# Reading a minibinder's interface with a Clostridium DUF3870 protein

The starting design is a helical minibinder of 77 residues, set against a DUF3870 domain-containing protein from Clostridium.

Target sequence: MKYEKNTIYITGIAHSNSSDPITVQYNIFFLGVIINKDTSQIVDIACNAISPITVEFIKSIIIEHNIVDDIQKIICEIQERFFGTSQKALIVALKDVHNKYLVELKKHKK

Starting binder: SNPEMEEYIRKTAAMMADALGQSKKKGAYEKGSRLARAVKAASGEEQRRAFREFMAFVLENSDDESLREWLREALAQ

Predicted starting complex, target first:
Amino acid sequence: MKYEKNTIYITGIAHSNSSDPITVQYNIFFLGVIINKDTSQIVDIACNAISPITVEFIKSIIIEHNIVDDIQKIICEIQERFFGTSQKALIVALKDVHNKYLVELKKHKK
Amino acid sequence: SNPEMEEYIRKTAAMMADALGQSKKKGAYEKGSRLARAVKAASGEEQRRAFREFMAFVLENSDDESLREWLREALAQ
Repeated sequence: MKYEKNTIYITGIAHSNSSDPITVQYNIFFLGVIINKDTSQIVDIACNAISPITVEFIKSIIIEHNIVDDIQKIICEIQERFFGTSQKALIVALKDVHNKYLVELKKHKK
Repeated sequence: SNPEMEEYIRKTAAMMADALGQSKKKGAYEKGSRLARAVKAASGEEQRRAFREFMAFVLENSDDESLREWLREALAQ
């Protein structure tokens, strides 16, 4: 594993009633996020988007931001720059990661 | 068989296995990992059958309600 020991991996999920005929049966979006748990900085991402260009573009928006403090900043950049059919799903999945991360932080603090 | 759909299924199964591991349900990790590997190794109709089996397993073992909702809809088809 090439990631520091103080990182964690959290997945976020979105599904939608897509109007895209090819994806109706399997219309789910996964976003995996590697987070430095000491700083809350996003280190890396994965998703089930097919195109490598799409994955790299999403990564370029998200990495190095703070998953706690920067959530609105990231959402705004997605809305301004990512016009794929998965835009709304990406935002929902990112919010899901944010919420799950807050739960993990509570487990660390007493 | 559509290569793009097969790749989508493969990536989705891998990430669904990751999501199942986060739930930490006892015993689910070993079987879930085996089923996900079967999806990755398969193609065509074999892959679709393996994916449906994996989806059914994840539905029984996930506590993620958003994932469960999607699984119910997907399996109903």

The binder's first helix lies across the target's strands and neighboring loops, from Ile50 and Tyr26 past Phe30 to Tyr9. Its fourth helix meets the target's Ile13, His15, Asn27 and Ile28. All structures and binding effects here are predicted by computation, with none measured in a laboratory.

Each variant is compared with the baseline, the best design up to that point. Edited residues always belong to the binder.

## 1. Positions 4, 66 and 77

The edits are glutamate 4 to lysine, serine 66 to phenylalanine and glutamine 77 to asparagine. The old residues only graze the target, at Ile50, Ile13/His15 and Val24 respectively.

The predicted effect is neutral, so the baseline stays. Phe66 rests against the target's Ile13, Ala14 and His15, while the other two remain peripheral. The added contact brings no net benefit in this combination.

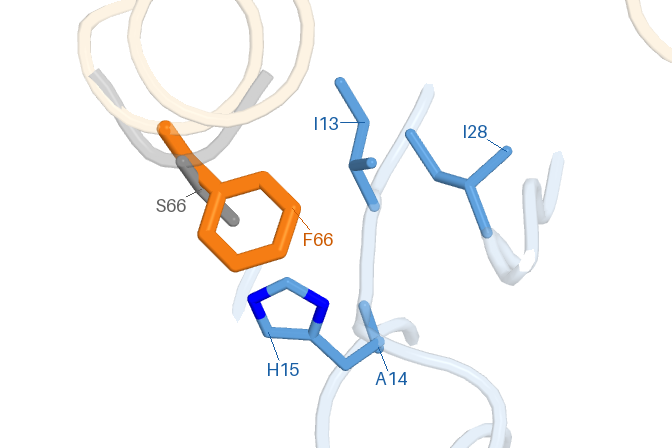
Serine 66 to phenylalanine near target Ile13, Ala14 and His15, with the old side chain gray, the new one orange and target residues blue. The close-ups each come from a single predicted structure, whose polar contacts are dashed; the discussion ignores those that don't recur across predictions.

## 2. Position 11

This variant changes lysine 11 to threonine. The lysine lies against the target's Asn48 and hydrogen-bonds to its Ala49 backbone.

The calculation disfavors it. Threonine keeps the Asn48 contact but loses the hydrogen bond, probably because it is too short to reach.

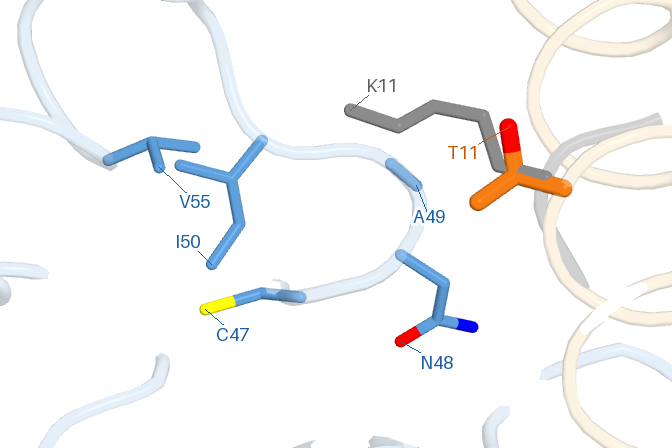
Lysine 11 to threonine beside target Asn48 and Ala49.

## 3. Positions 7, 8 and 22

Here the edits are glutamate 7 to leucine, tyrosine 8 to phenylalanine and glutamine 22 to methionine. Glu7 touches the target's Ile50. Tyr8 contacts its Tyr26 and Ile50 and hydrogen-bonds to its Ile28 backbone, while Gln22 skims target residues 9 to 11.

The predicted effect is positive, and this becomes the baseline. Leu7 meets Ile50, Phe8 keeps the ring contacts without the hydrogen bond, and Met22 settles against the target's Ile10 and Thr11. More nonpolar surface around Ile50 may help, but no edit can be credited separately.

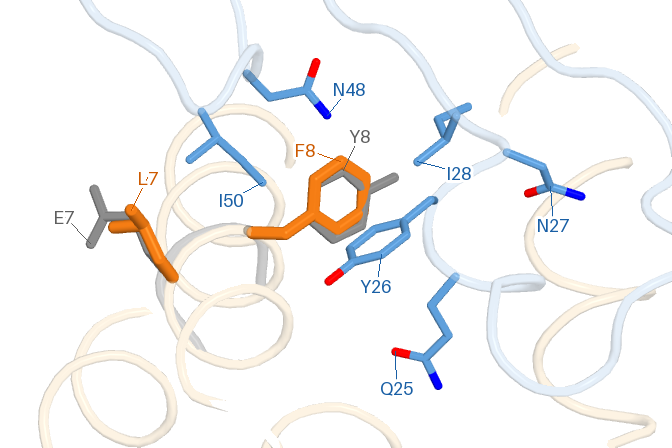
Tyrosine 8 to phenylalanine and glutamate 7 to leucine near target Tyr26, Ile28 and Ile50.

## 4. Position 8

Next is phenylalanine 8 to glutamate, replacing the ring that touches the target's Tyr26 and Ile50.

The calculation strongly disfavors this. Glutamate retains Ile50 but trades Tyr26 for the target's Gln25. A carboxylate is costly to strip of water and likely suits these nonpolar surfaces poorly.

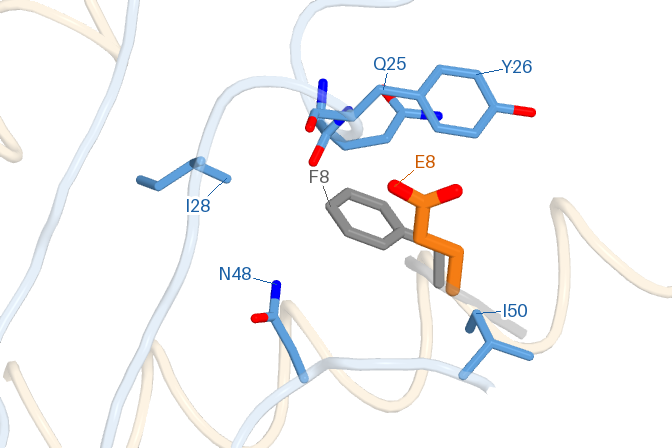
Phenylalanine 8 to glutamate among target Gln25, Tyr26 and Ile50.

## 5. Position 66

The edit is serine 66 to threonine, at the start of the fourth helix, where serine brushes the target's Ile13 and His15.

It is favored by the calculation and carried forward. Threonine makes fuller contact with Ile13, Ala14 and His15, plausibly through its extra methyl group. Phenylalanine reached the same residues in variant 1 without a net gain, so shape may matter, though other edits accompanied it.

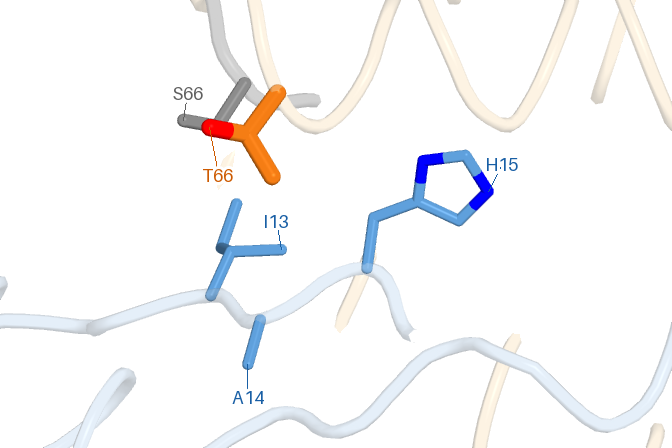
Serine 66 to threonine beside target Ile13, Ala14 and His15.

## 6. Position 4

Changing glutamate 4 to aspartate shortens a side chain that only just reaches the target's Ile50.

The prediction is essentially unchanged, as is the baseline. Aspartate keeps both the charge and the glancing contact.

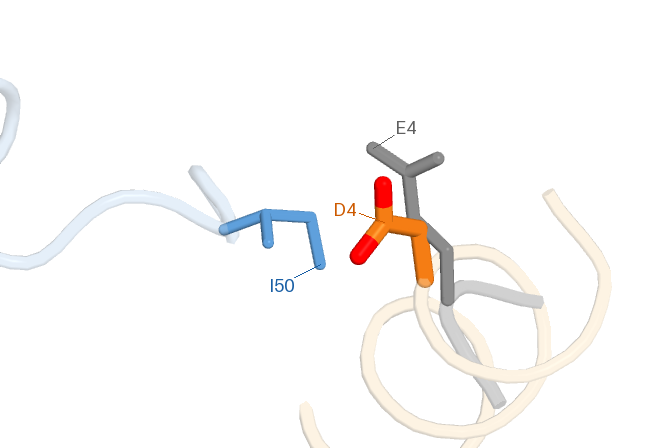
Glutamate 4 to aspartate near target Ile50.

## 7. Position 67

This variant changes leucine 67 to valine. The leucine touches both Ile13 and Phe30 on the target's strands.

The predicted effect is negative. Valine reaches Ile13 but not Phe30, suggesting that leucine's length is needed to span this hydrophobic patch.

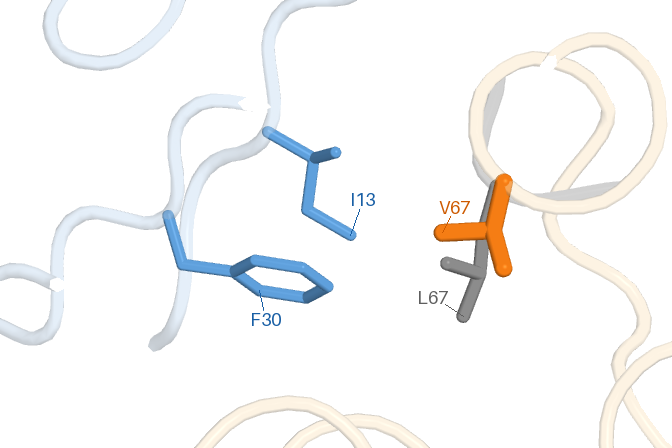
Leucine 67 to valine beside target Ile13 and Phe30.

## 8. Positions 4, 16 and 19

The edits are glutamate 4 to asparagine, methionine 16 to leucine and alanine 19 to methionine. On the target, Glu4 grazes Ile50, Met16 rests on Phe30, and Ala19 lightly touches Thr11, Ile13 and Phe30.

The predicted effect is strongly negative. Asn4 stays marginal, Leu16 retains Phe30, and Met19 presses closer to alanine's neighbors, while binder Thr66 loses target Ala14. Crowding at 19 is possible, but these contacts don't settle the cause.

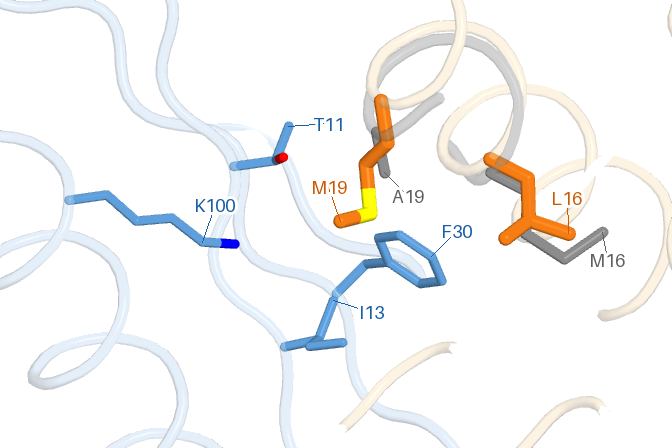
Alanine 19 to methionine and methionine 16 to leucine near target Thr11, Ile13 and Phe30.

## 9. Position 5

Now comes methionine 5 to arginine, where methionine leans on the target's Tyr26.

The calculation has no real preference, and the baseline stands. Arginine also contacts Tyr26, perhaps because its long stem can substitute for methionine.

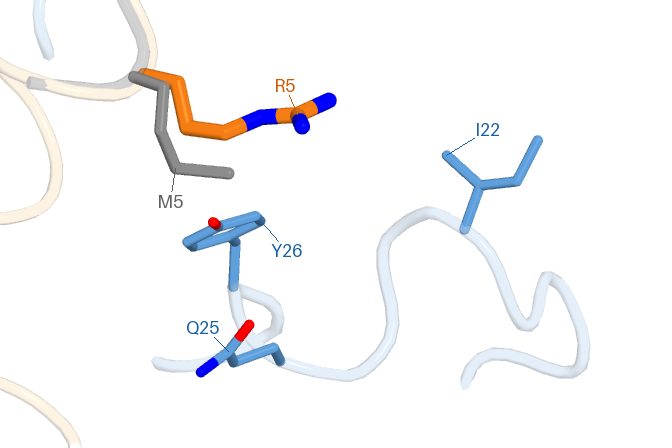
Methionine 5 to arginine near target Tyr26.

## 10. Positions 16, 18 and 19

This variant combines methionine 16 to threonine, aspartate 18 to valine and alanine 19 to serine. Met16 contacts the target's Phe30, Asp18 hydrogen-bonds to its Tyr9, and Ala19 skims its Thr11, Ile13 and Phe30.

The combination is heavily disfavored by the calculation. Thr16 hardly reaches Phe30, Val18 touches Tyr9 without a hydrogen bond, and Ser19 only grazes Thr11. The fourth helix loses contacts too. Weaker nonpolar contact and the missing bond could both contribute.

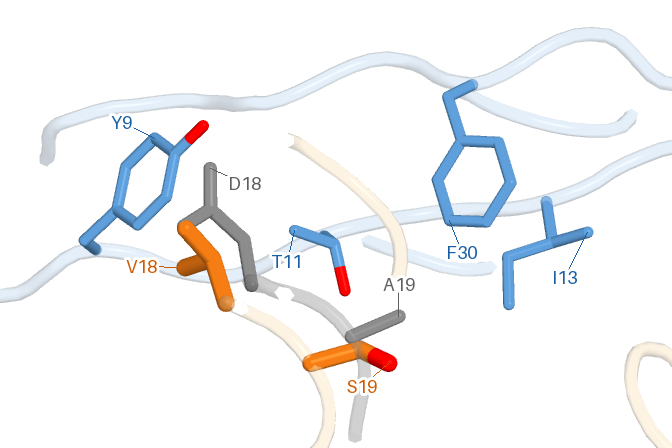
Aspartate 18 to valine and alanine 19 to serine near target Tyr9, Thr11, Ile13 and Phe30.

## 11. Positions 5, 7 and 11

The edits are methionine 5 to isoleucine, leucine 7 to lysine and lysine 11 to proline. The old residues contact the target's Tyr26, Ile50 and Asn48 respectively, and Lys11 also bonds to the Ala49 backbone.

A large negative effect is predicted. Each replacement keeps its neighbor, but the Ala49 bond disappears and binder Phe8 shifts from target Ile50 to Ile28. Proline, which disrupts helical hydrogen bonding, is a likely suspect, although it isn't tested alone here.

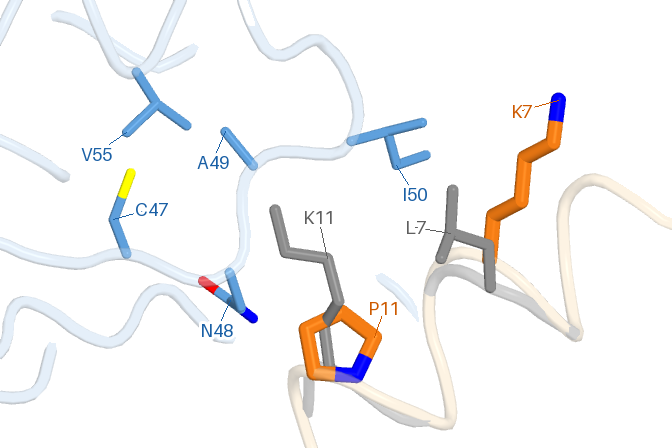
Lysine 11 to proline and leucine 7 to lysine near target Asn48, Ala49 and Ile50.

## 12. Positions 5, 22 and 51

Here we have methionine 5 to arginine, methionine 22 to glutamine and phenylalanine 51 to methionine. Met5 touches the target's Tyr26, and Met22 now only skims its Ile10, Thr11 and Lys100. Phe51, in the third helix, has no consistent target contact.

The calculation favors the set, making it the new baseline. Arg5 meets target Ile22, the restored Gln22 hydrogen-bonds to target Thr11, and Met51 reaches Tyr26. Binder Phe8 gains the target's Ile22 and Thr23, though the fourth helix sheds some contacts. Arg5 alone was neutral, which points toward the other edits or their combination.

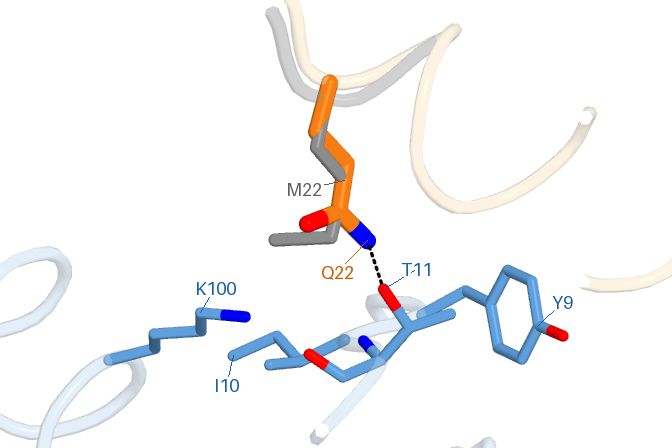
Methionine 22 to glutamine near target Ile10, Thr11 and Lys100.

## 13. Position 8

The edit is phenylalanine 8 to valine. The ring now nestles among the target's Ile22, Thr23, Tyr26, Asn48 and Ile50.

The predicted effect is sharply negative. Valine retains only Ile50, and the hydrogen bonds from binder Asp18 and Gln22 vanish. Being hydrophobic is apparently insufficient without the size to fill this site.

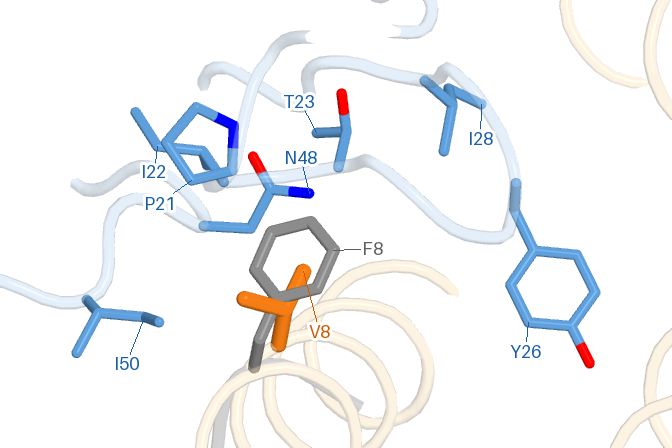
Phenylalanine 8 to valine among target Ile22, Thr23, Tyr26, Asn48 and Ile50.

## 14. Position 8

With phenylalanine 8 to arginine, a long, charged side chain replaces the ring in that same pocket.

This is disfavored by the calculation, though less than valine. Arginine keeps the target's Tyr26, Asn48 and Ile50 and hydrogen-bonds to its Ile28 and Asn48 backbone. It loses Ile22 and Thr23, and binder Ile9 and Met51 leave Tyr26. The new bonds seem not to repay the lost nonpolar fit.

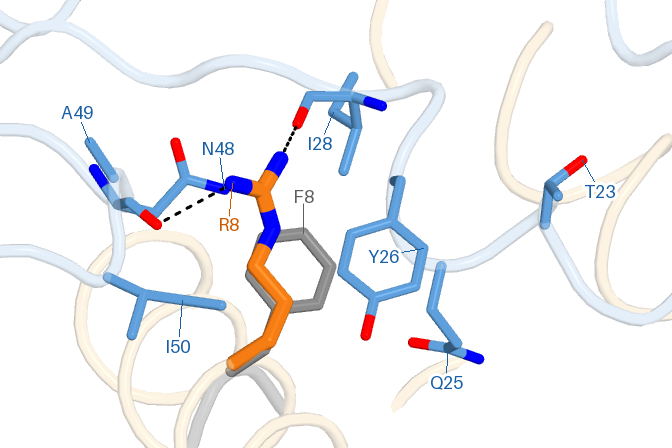
Phenylalanine 8 to arginine near target Tyr26, Ile28, Asn48 and Ile50.

## 15. Positions 18, 48 and 67

The edits are aspartate 18 to serine, arginine 48 to histidine and leucine 67 to histidine. Asp18 touches and hydrogen-bonds to the target's Tyr9, Arg48 brushes its Gln25 and Tyr26, and Leu67 spans its Ile13 and Phe30.

The calculation strongly disfavors the variant. Ser18 keeps only the hydrogen bond, His48 bonds to Gln25 and Tyr26, and His67 retains leucine's neighbors. Binder Gln22 and Thr66 lose their bonds to target Thr11 and His15, although Thr66 gains one to Asp96. A polar ring on the hydrophobic patch may be costly, but the edits can't be separated.

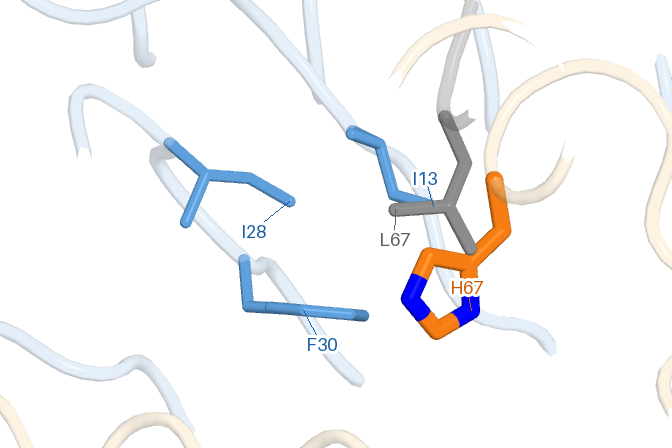
Leucine 67 to histidine near target Ile13 and Phe30.

## 16. Position 8

This variant changes phenylalanine 8 to proline, removing the ring from between the target's Ile22, Thr23, Tyr26, Asn48 and Ile50.

The predicted effect is large and negative. Proline touches only Ile50, and binder Glu4, Leu7 and Thr12 lose contacts too. It probably both underfills the pocket and distorts the helix.

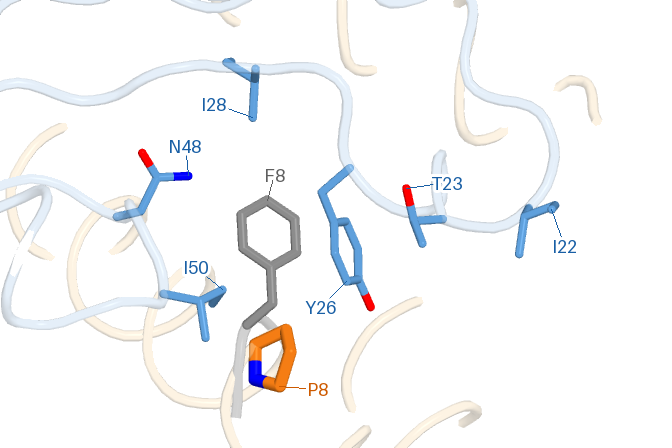
Phenylalanine 8 to proline among target Ile22, Tyr26 and Ile50.

## 17. Position 4

Changing glutamate 4 to arginine reverses the charge of a residue now resting against the target's Ile22.

The predicted effect is negligible, so glutamate stays. Arginine only skims Ile22 and Ile50, consistent with a tolerant position at the interface's edge.

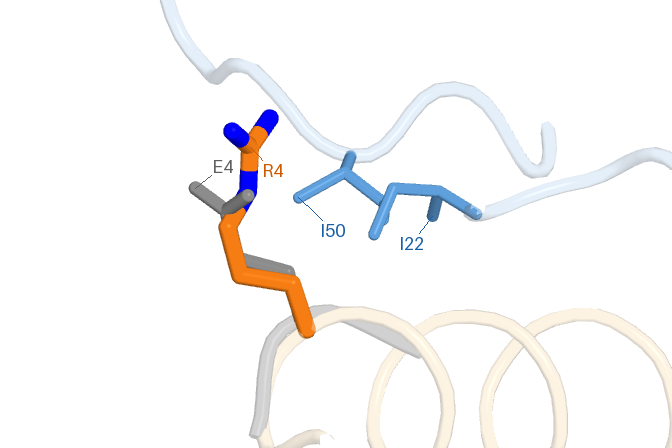
Glutamate 4 to arginine near target Ile22 and Ile50.

## 18. Positions 16, 18 and 19

The edits are methionine 16 to leucine, aspartate 18 to leucine and alanine 19 to leucine. The old residues meet the target's Phe30, Tyr9 and Thr11 respectively, with Asp18 supplying a hydrogen bond.

The calculation disfavors this by a wide margin. The leucines keep those neighbors and Leu19 adds Phe30, but the Tyr9 bond goes. Binder Met15 also loses the target's Leu31, Cys47 and Asn48. Extra bulk may displace the helix, though no single edit is isolated.

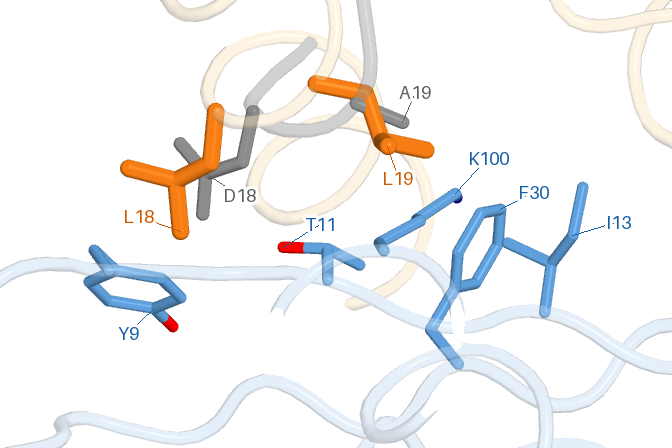
Alanine 19 to leucine and aspartate 18 to leucine near target Tyr9, Thr11 and Phe30.

## The resulting design

Variant 12 is the best overall. The calculation favors it greatly over the start and models its interface with confidence. It carries Arg5, Leu7, Phe8, Met51 and Thr66, with position 22 back at glutamine.

Final binder: SNPERELFIRKTAAMMADALGQSKKKGAYEKGSRLARAVKAASGEEQRRAMREFMAFVLENSDDETLREWLREALAQ

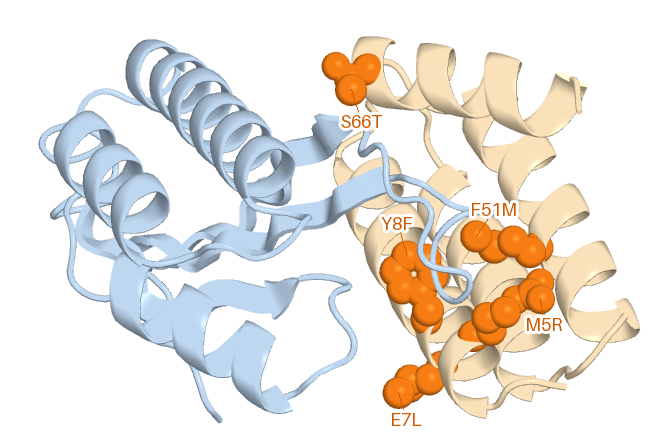
The final complex, with the target pale blue, the binder pale orange and side chains that differ from the start as orange spheres.

## What the predictions favor against this target

The clearest preference is a large aromatic side chain at binder position 8, with phenylalanine sitting among the target's Ile22, Thr23, Tyr26, Asn48 and Ile50. Single edits also support Lys11 reaching the target's Ala49 backbone, Thr66 beside its Ile13, and Leu67 spanning its Ile13 and Phe30.

Binder Thr12, Met15 and Trp70 also carry the modelled interface, but are never varied. Leu7, Gln22 and Met51 have support only in combinations. Positions 4 and 5 accept the single substitutions tried.

The predictions argue against small or charged residues at 8, shorter ones at 11 or 67, and proline within the first helix. They also favor keeping flexible Met16, hydrogen-bonding Asp18 and small Ala19, since every variant altering that stretch fares much worse, although always with several edits at once.